# Nanobody substitutions against a SixA phosphatase family protein

The target was a SixA phosphatase family protein from Motilibacter, possibly a single domain of it: MPVFVLLRHGHAGQKREWPFPDRERPLRGRGRQEAQGVVGTMQHVPVRRLFTSPYRRCWETLMPLSAARGIPVERCDLLAPDADLEDVLALLADEESDGAVFCTHGELLEQVLDRWQSDGPVHVRKRVTTKKGGLWVVDSAPGKAPVARYHSARRVKSDRR

The starting nanobody, numbered sequentially rather than by an antibody scheme, was: EVQLVESGGGLVQPGGSLRLSCTASGMTSDDYDMGWYRQAPGNQRELAATIMGGGGPYYADSVKGRFTISRDKNTVYLQMNSLKPEDTAVYYCHLAPTGRSPEINSYWGQGTQVTVSS

Predicted complex (target, then binder):
């Protein structure tokens, strides 16, 4: 009976304007505000582990939650943009996913949601396109099918001191 | 088998400095992240600083500007300046390799005590 979260990384800079490897492209101001917003959105969600795509924009999106909960962010290759969908689905079905947050990329996350909506076992309550910084909480009552619920990105305003 | 050997803790007066170090051994690859976490009695564990993959360091707000994390291959350092009584805690080295499965593999050091007393 797992409870877990799928999170899409926040806004990053434009790829065209980044002269370094894409894997290292960081969040920008909006994305950092969205990353901080995850803390509030997750306020009542239990967390044991924080997993991320190895890409910088993904692990940066989890860092405010990591700091708030004292839980390290762990990089997982199965959350990278080129990951195989069947491998990701197996990861999410594993009992070790209970209490986990998985930060990944939009295309992979949408493939997961599409597969669940088509074939189950997770019921996608309201199918919307996942926005950057948005997340899905997956939970189930005993004896019931898991349900994924969408929470839109929240932006924590610029630090006013 | 992964081992983390920590050193550098101790007793220091407010405003003082300490330098923690942690050396990892037994890793099967060089693709892993290292960082420092701390826990004061009666509190939950919290991040102090970490270095992720190909990115720069990340600091908790409570230590930013006073602590500097750095890494030389398999050794991570935490330079702690302008220490305050609220920095008193057991400091734990943490290592996480990149893996394909979530049951792989945070490793924690035994912890080193830092005490800042007036």
């Amino acid at each position: 009976m797992p409870v877990f979260v799928l999170l899409r990384h926040g806004h990053a800079g434009q790829k065209r304007e980044w002269p370094f490897p894409d894997r290292e492209r960081p969040l920008r101001g909006r994305g950092r505000q969205e990353a901080q917003g995850v803390v509030g959105t997750m306020q009542h969600v239990p967390v044991r582990r924080l997993f991320t795509s190895p890409y910088r924009r993904c692990w940066e999106t989890l860092m405010p939650l990591s700091a708030a909960r004292g839980i390290p962010v762990e990089r997982c290759d199965l959350l990278a943009p080129d990951a195989d969908l069947e491998d990701v689905l197996a990861l999410l079905a594993d009992e070790e996913s209970d209490g986990a947050v998985f930060c990944t990329h939009g295309e992979l996350l949408e493939q997961v949601l599409d597969r669940w909506q088509s074939d189950g076992p997770v019921h996608v309550r309201k199918r919307v396109t996942t926005k950057k910084g948005g997340l899905w909480v997956v939970d189930s009552a005993p004896g019931k099918a898991p349900v994924a619920r969408y929470h839109s990105a929240r932006r924590v305003k610029s630090d006013r001191r | 088998e992964v081992q983390l050997v920590e050193s550098g803790g101790g007793l220091v007066q407010p405003g003082g400095s300490l330098r923690l170090s942690c050396t990892a051994s037994g890793m099967t690859s060089d693709d892993y992240d290292m960082g420092w976490y701390r826990q004061a009695p009666g509190n939950q564990r919290e991040l102090a600083a970490t270095i992720m993959g190909g990115g720069g360091p990340y600091y908790a707000d409570s230590v930013k500007g006073r602590f500097t994390i750095s890494r030389d291959k398999n050794t991570v350092y935490l330079q702690m300046n302008s220490l305050k009584p609220e920095d008193t805690a057991v400091y734990y080295c943490h290592l996480a390799p990149t893996g394909r499965s979530p049951e792989i593999n945070s490793y924690w050091g035994q912890g080193t005590q830092v005490t800042v007393s007036s």

All structures and binding effects described here are computed predictions, not experimental measurements.

## Step 1: glycine 54 to arginine, glycine 99 to serine

The binder's Gly54, in CDR2, had no steady target contact, while Gly99, in CDR3, hydrogen-bonded backbone to backbone with target Asp77. The variant ranked far better and became the working design. Arg54 also found no steady partner, but Ser99 extended the backbone pairing to target Arg75. Serine, being less flexible than glycine, may have steadied the loop, though neither substitution was tested alone.

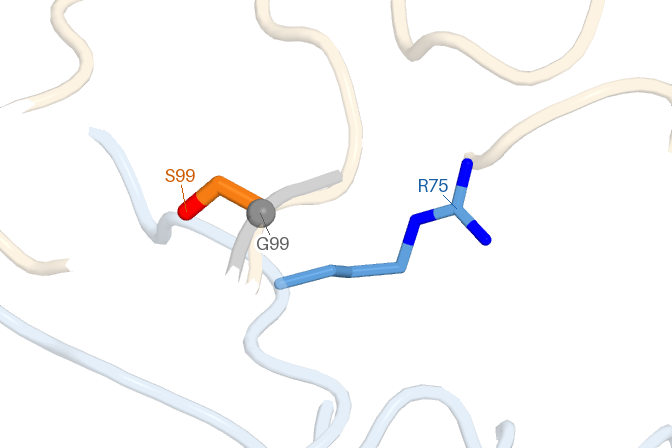
Glycine 99 to serine beside target Arg75, with the old side chain gray, the new one orange and target residues blue. Dashes in these pictures mark polar contacts in a single prediction; only those that persist from model to model count as bonds in the text.

## Step 2: tyrosine 58 to serine, serine 99 to valine, proline 102 to tryptophan

In CDR2, Tyr58 lay against target Trp59 and Met63. In CDR3, Ser99 made the backbone pairing, and Pro102 contacted target Arg49, Phe51, Leu91 and Glu96. This combination ranked far worse. It could not be placed reliably on the target, so lost aromatic packing and crowding in CDR3 were only possible explanations.

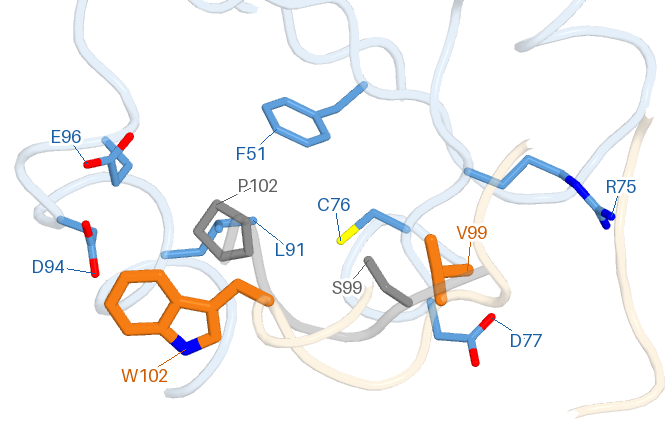
Proline 102 to tryptophan and serine 99 to valine, laid onto the earlier pose near target Phe51, Arg75, Asp77 and Leu91.

## Step 3: tyrosine 32 to leucine, tyrosine 58 to glycine

The binder's Tyr32, in CDR1, only grazed target Arg75, while Tyr58 covered target Trp59 and Met63. The result ranked far worse. Leu32 remained peripheral, Gly58 scarcely reached the target, and Ser99 lost its backbone pairing. Although binder Leu47 picked up target Met63, removing the tyrosine ring from that hydrophobic surface was a likely cost.

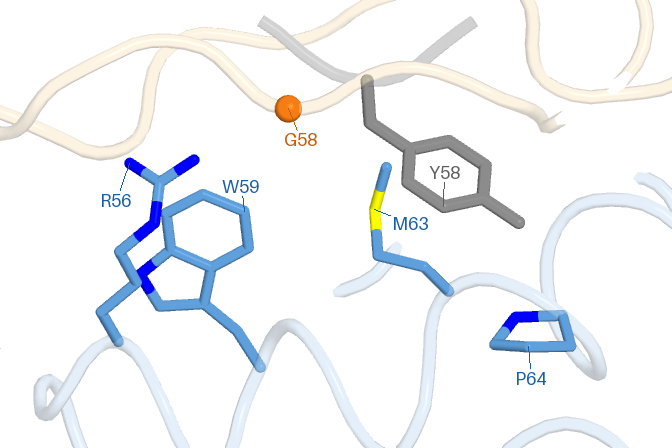
Tyrosine 58 to glycine, with target Arg56, Trp59, Met63 and Pro64.

## Step 4: tyrosine 32 to lysine, aspartate 33 to lysine

In CDR1, Tyr32 brushed target Arg75 and Asp33 formed a salt bridge with it. With both lysines, the design ranked far worse. No dependable pose emerged; plausibly, positive charges beside the arginine turned attraction into repulsion.

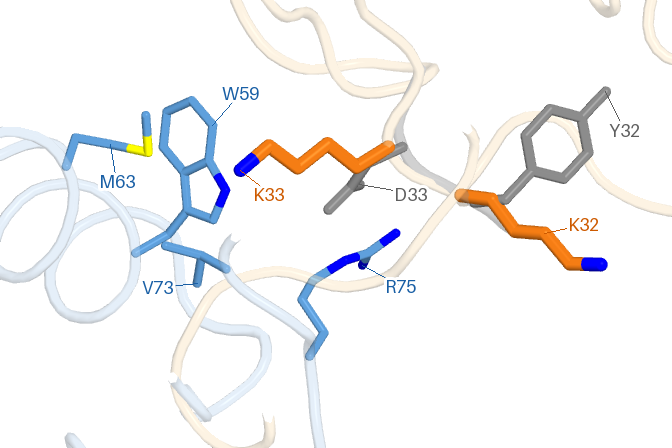
Aspartate 33 and tyrosine 32 to lysine, laid onto the earlier pose near target Trp59 and Arg75.

## Step 5: glycine 53 to aspartate, arginine 100 to leucine

Gly53, in CDR2, lightly touched target Arg75. Arg100, in CDR3, leaned on target Leu78 and paired with target Asp87. The pair ranked worse. Asp53 gained a salt bridge to Arg75 and Leu100 rested on target Asp77 and Leu78, but the Asp87 bridge disappeared, as did binder Met52's packing on Arg75. With further gains elsewhere, the contacts did not clearly explain the decline.

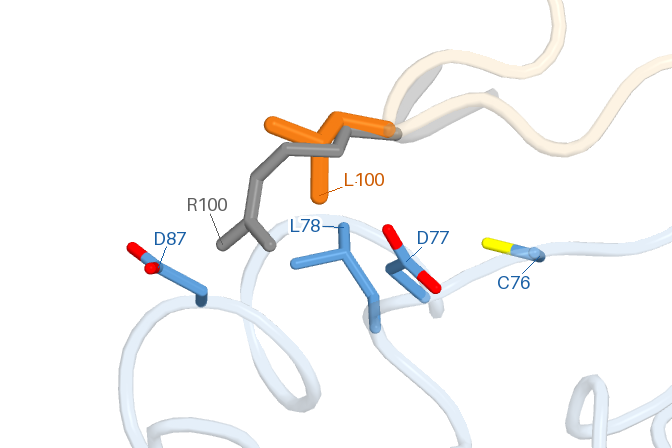
Arginine 100 to leucine, with target Asp77, Leu78 and Asp87.

## Step 6: tyrosine 58 to methionine, arginine 100 to valine

These substitutions replaced the binder's ring on target Trp59 and Met63 and its arginine at target Leu78 and Asp87. The design ranked far worse, and its placement was uncertain. Every variant lacking Tyr58 had so far fared badly, suggesting that even hydrophobic methionine could not replace the flat ring, though valine may have contributed.

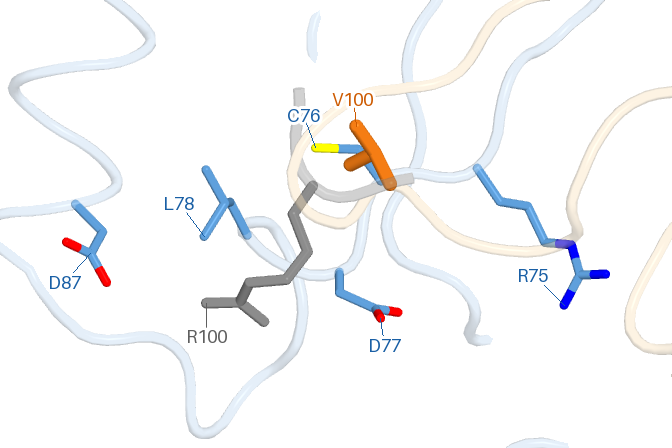
Arginine 100 to valine, laid onto the earlier pose near target Asp77, Leu78 and Asp87.

## Step 7: aspartate 31 to tryptophan, arginine 100 to phenylalanine

Both original residues formed salt bridges, CDR1's Asp31 with target Arg75 and CDR3's Arg100 with target Asp87. The aromatic pair ranked far worse. There was no trustworthy pose to inspect, but losing an acid beside Arg75, or forcing bulky rings into charged surroundings, could have been responsible.

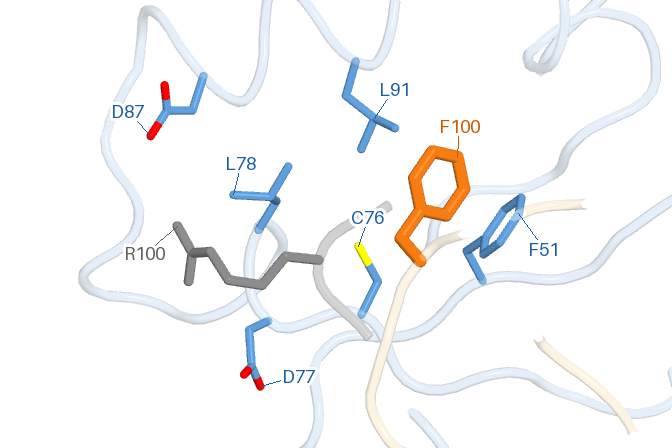
Arginine 100 to phenylalanine, laid onto the earlier pose near target Leu78, Asp87 and Leu91.

## Step 8: threonine 98 to leucine

Thr98, in CDR3, hydrogen-bonded to target Arg75 and lay against it. This single substitution ranked better and was carried forward. Leu98 gave up the hydrogen bond but nestled against target Pro54, Arg75, Cys76 and Asp77. The broader nonpolar contact apparently outweighed both that loss and binder Arg100's slipping off target Leu78.

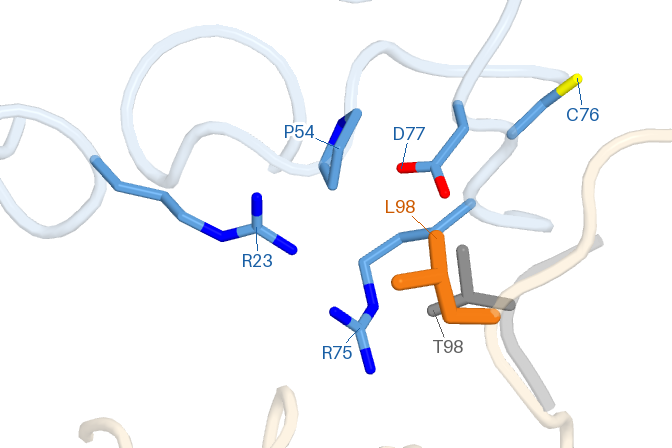
Threonine 98 to leucine, with target Pro54, Arg75, Cys76 and Asp77.

## Step 9: tyrosine 32 to lysine, histidine 94 to leucine, serine 99 to tyrosine

The binder's Tyr32 skimmed target Arg75, His94 in CDR3 sat on target Pro72, and Ser99 paired with the target backbone. Together the substitutions ranked far worse. Lys32 and Leu94 kept similar contacts, while Tyr99 traded the backbone bonds for packing on target Phe51, Cys76 and Leu91. Binder Asp31 also lost its bridge to Arg75. The new packing probably could not repay these polar losses.

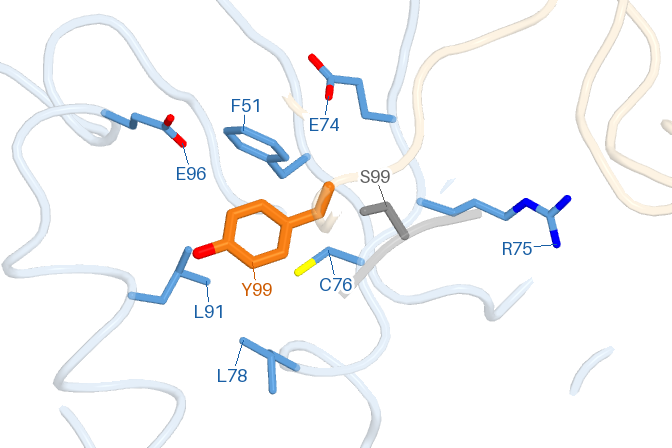
Serine 99 to tyrosine, with the old binder laid onto the new pose near target Phe51, Cys76 and Leu91.

## Step 10: leucine 98 to phenylalanine, serine 99 to threonine

The binder's Leu98 lay on target Pro54 and Arg75 through Asp77, beside Ser99's backbone bonds. This variant ranked worse. Phe98 reached the same residues as leucine, but Thr99 no longer paired with the backbone. Either the larger ring or threonine's branching may have nudged the loop out of position.

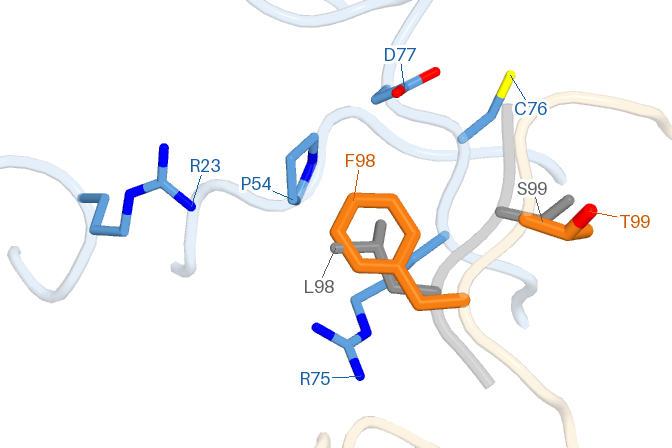
Leucine 98 to phenylalanine and serine 99 to threonine, with target Pro54, Arg75, Cys76 and Asp77.

## Step 11: aspartate 33 to asparagine, leucine 98 to isoleucine, serine 99 to glutamate

All three binder residues engaged target Arg75: Asp33 by charge, Leu98 by packing and Ser99 through the backbone. The outcome ranked far worse. Neutral Asn33 lost the salt bridge, Ile98 packed only on Arg75, and Glu99 lacked the backbone bonds. Loosening several holds on one target loop probably explained the drop.

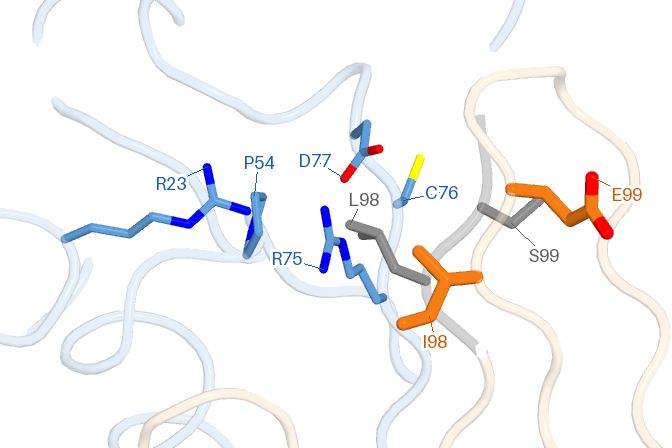
Leucine 98 to isoleucine and serine 99 to glutamate, with target Pro54, Arg75, Cys76 and Asp77.

## Step 12: proline 57 to threonine, alanine 96 to serine, proline 102 to leucine

In the working design, CDR2's Pro57 just reached target Arg56. In CDR3, Ala96 grazed target Val73, and Pro102 now only brushed target Arg49, Leu91 and Glu96. The variant ranked better, and all three substitutions were kept. Thr57 and Ser96 stayed marginal, whereas Leu102 made a backbone hydrogen bond to Arg49 and settled among target Phe51, Leu91, Asp94, Glu96, Ser97 and Phe102. Filling this partly hydrophobic pocket was the likeliest benefit, although it was not isolated.

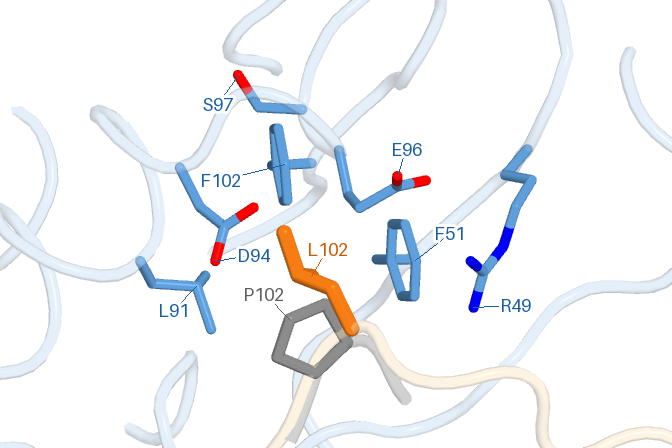
Proline 102 to leucine, with target Arg49, Phe51, Leu91 and Phe102.

## Step 13: arginine 100 to glycine

The binder's Arg100 now rested on target Asp77 and Leu78, its salt bridge having moved to Asp77. Removing the side chain left the ranking about the same, and the working design kept arginine. Gly100 made only glancing contacts, so the bridge apparently added little. That cast doubt on arginine's loss as the cause of the declines in steps 5 to 7.

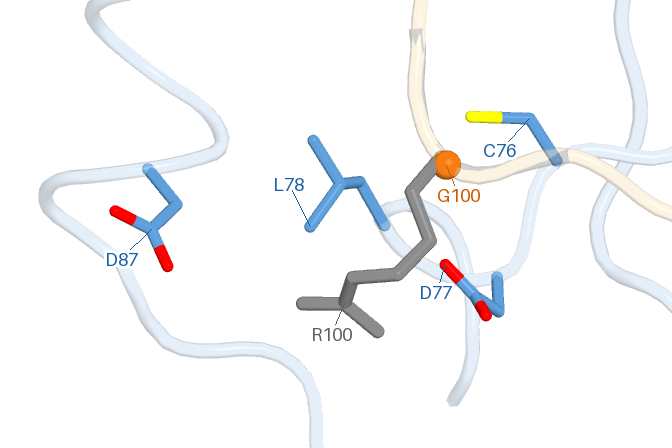
Arginine 100 to glycine, with target Cys76, Asp77, Leu78 and Asp87.

## Step 14: aspartate 33 to proline, methionine 52 to glutamine, tyrosine 58 to serine

The binder's Asp33 bridged to target Arg75, Met52 lay across target Arg56, Trp59 and Arg75, and Tyr58 covered target Trp59, Met63 and Pro64. This design ranked far worse. The model found no convincing pose, perhaps because a charge pair and hydrophobic cover were removed together.

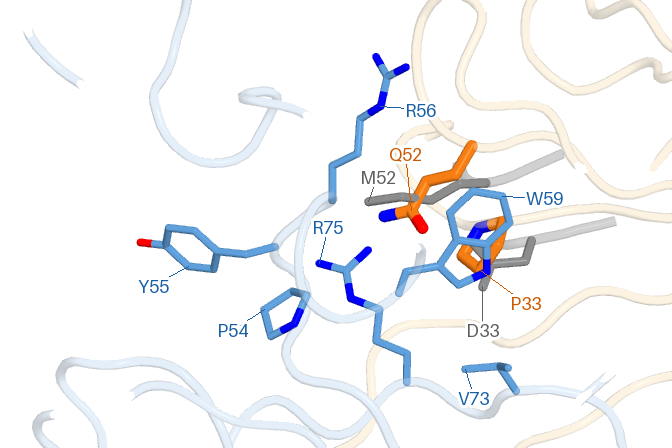
Methionine 52 to glutamine and aspartate 33 to proline, laid onto the earlier pose near target Arg56, Trp59 and Arg75.

## Step 15: glycine 56 to glutamine

Gly56, in CDR2, made slight contact with target Arg56 and Trp59. The variant ranked about the same and was not adopted. Gln56 leaned on Arg56, while binder Asp31 lost a salt bridge to target Arg23; the two changes may have offset each other.

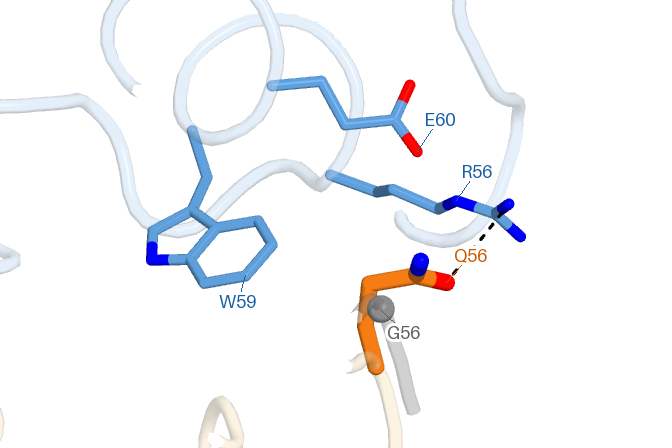
Glycine 56 to glutamine, with target Arg56, Trp59 and Glu60.

## The final design and what this target wants

The best design, from step 12, carried Arg54, Thr57, Ser96, Leu98, Ser99 and Leu102. It ranked far better than the start, with a confidently predicted interface.

Its sequence was: EVQLVESGGGLVQPGGSLRLSCTASGMTSDDYDMGWYRQAPGNQRELAATIMGRGGTYYADSVKGRFTISRDKNTVYLQMNSLKPEDTAVYYCHLSPLSRSLEINSYWGQGTQVTVSS

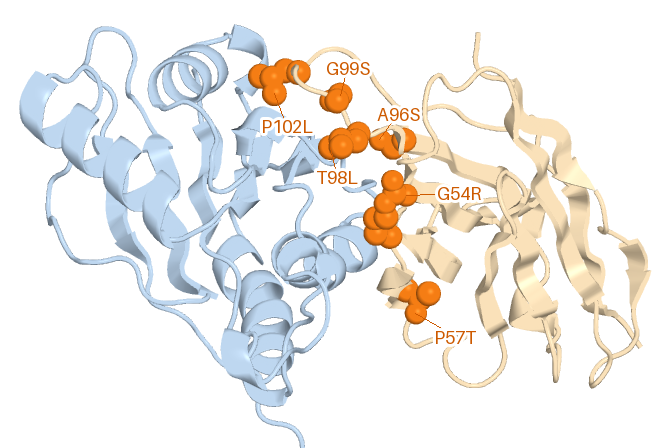
The final complex, with the target pale blue, the binder pale orange and side chains that differ from the start as orange spheres.

The predictions favored a binder built around target Arg75, with acids at binder positions 31 and 33, leucine at 98, and a small serine at 99 pairing with the backbone of target Arg75 and Asp77. They also favored hydrophobic cover on either side: binder Met52 and Tyr58 over the target's Trp59 helix, and binder Leu102 beside target Phe51 and Leu91. Binder Tyr37, His94 and Trp108 enclosed target Pro72, while binder positions 56 and 100 each tolerated a substitution made alone.

The predictions argued against lysines near target Arg75, removing the binder's CDR1 acids, replacing its Tyr58, and larger or branched residues at its position 99. Those warnings all came from combined substitutions, leaving leucine 98 as the only gain demonstrated in isolation.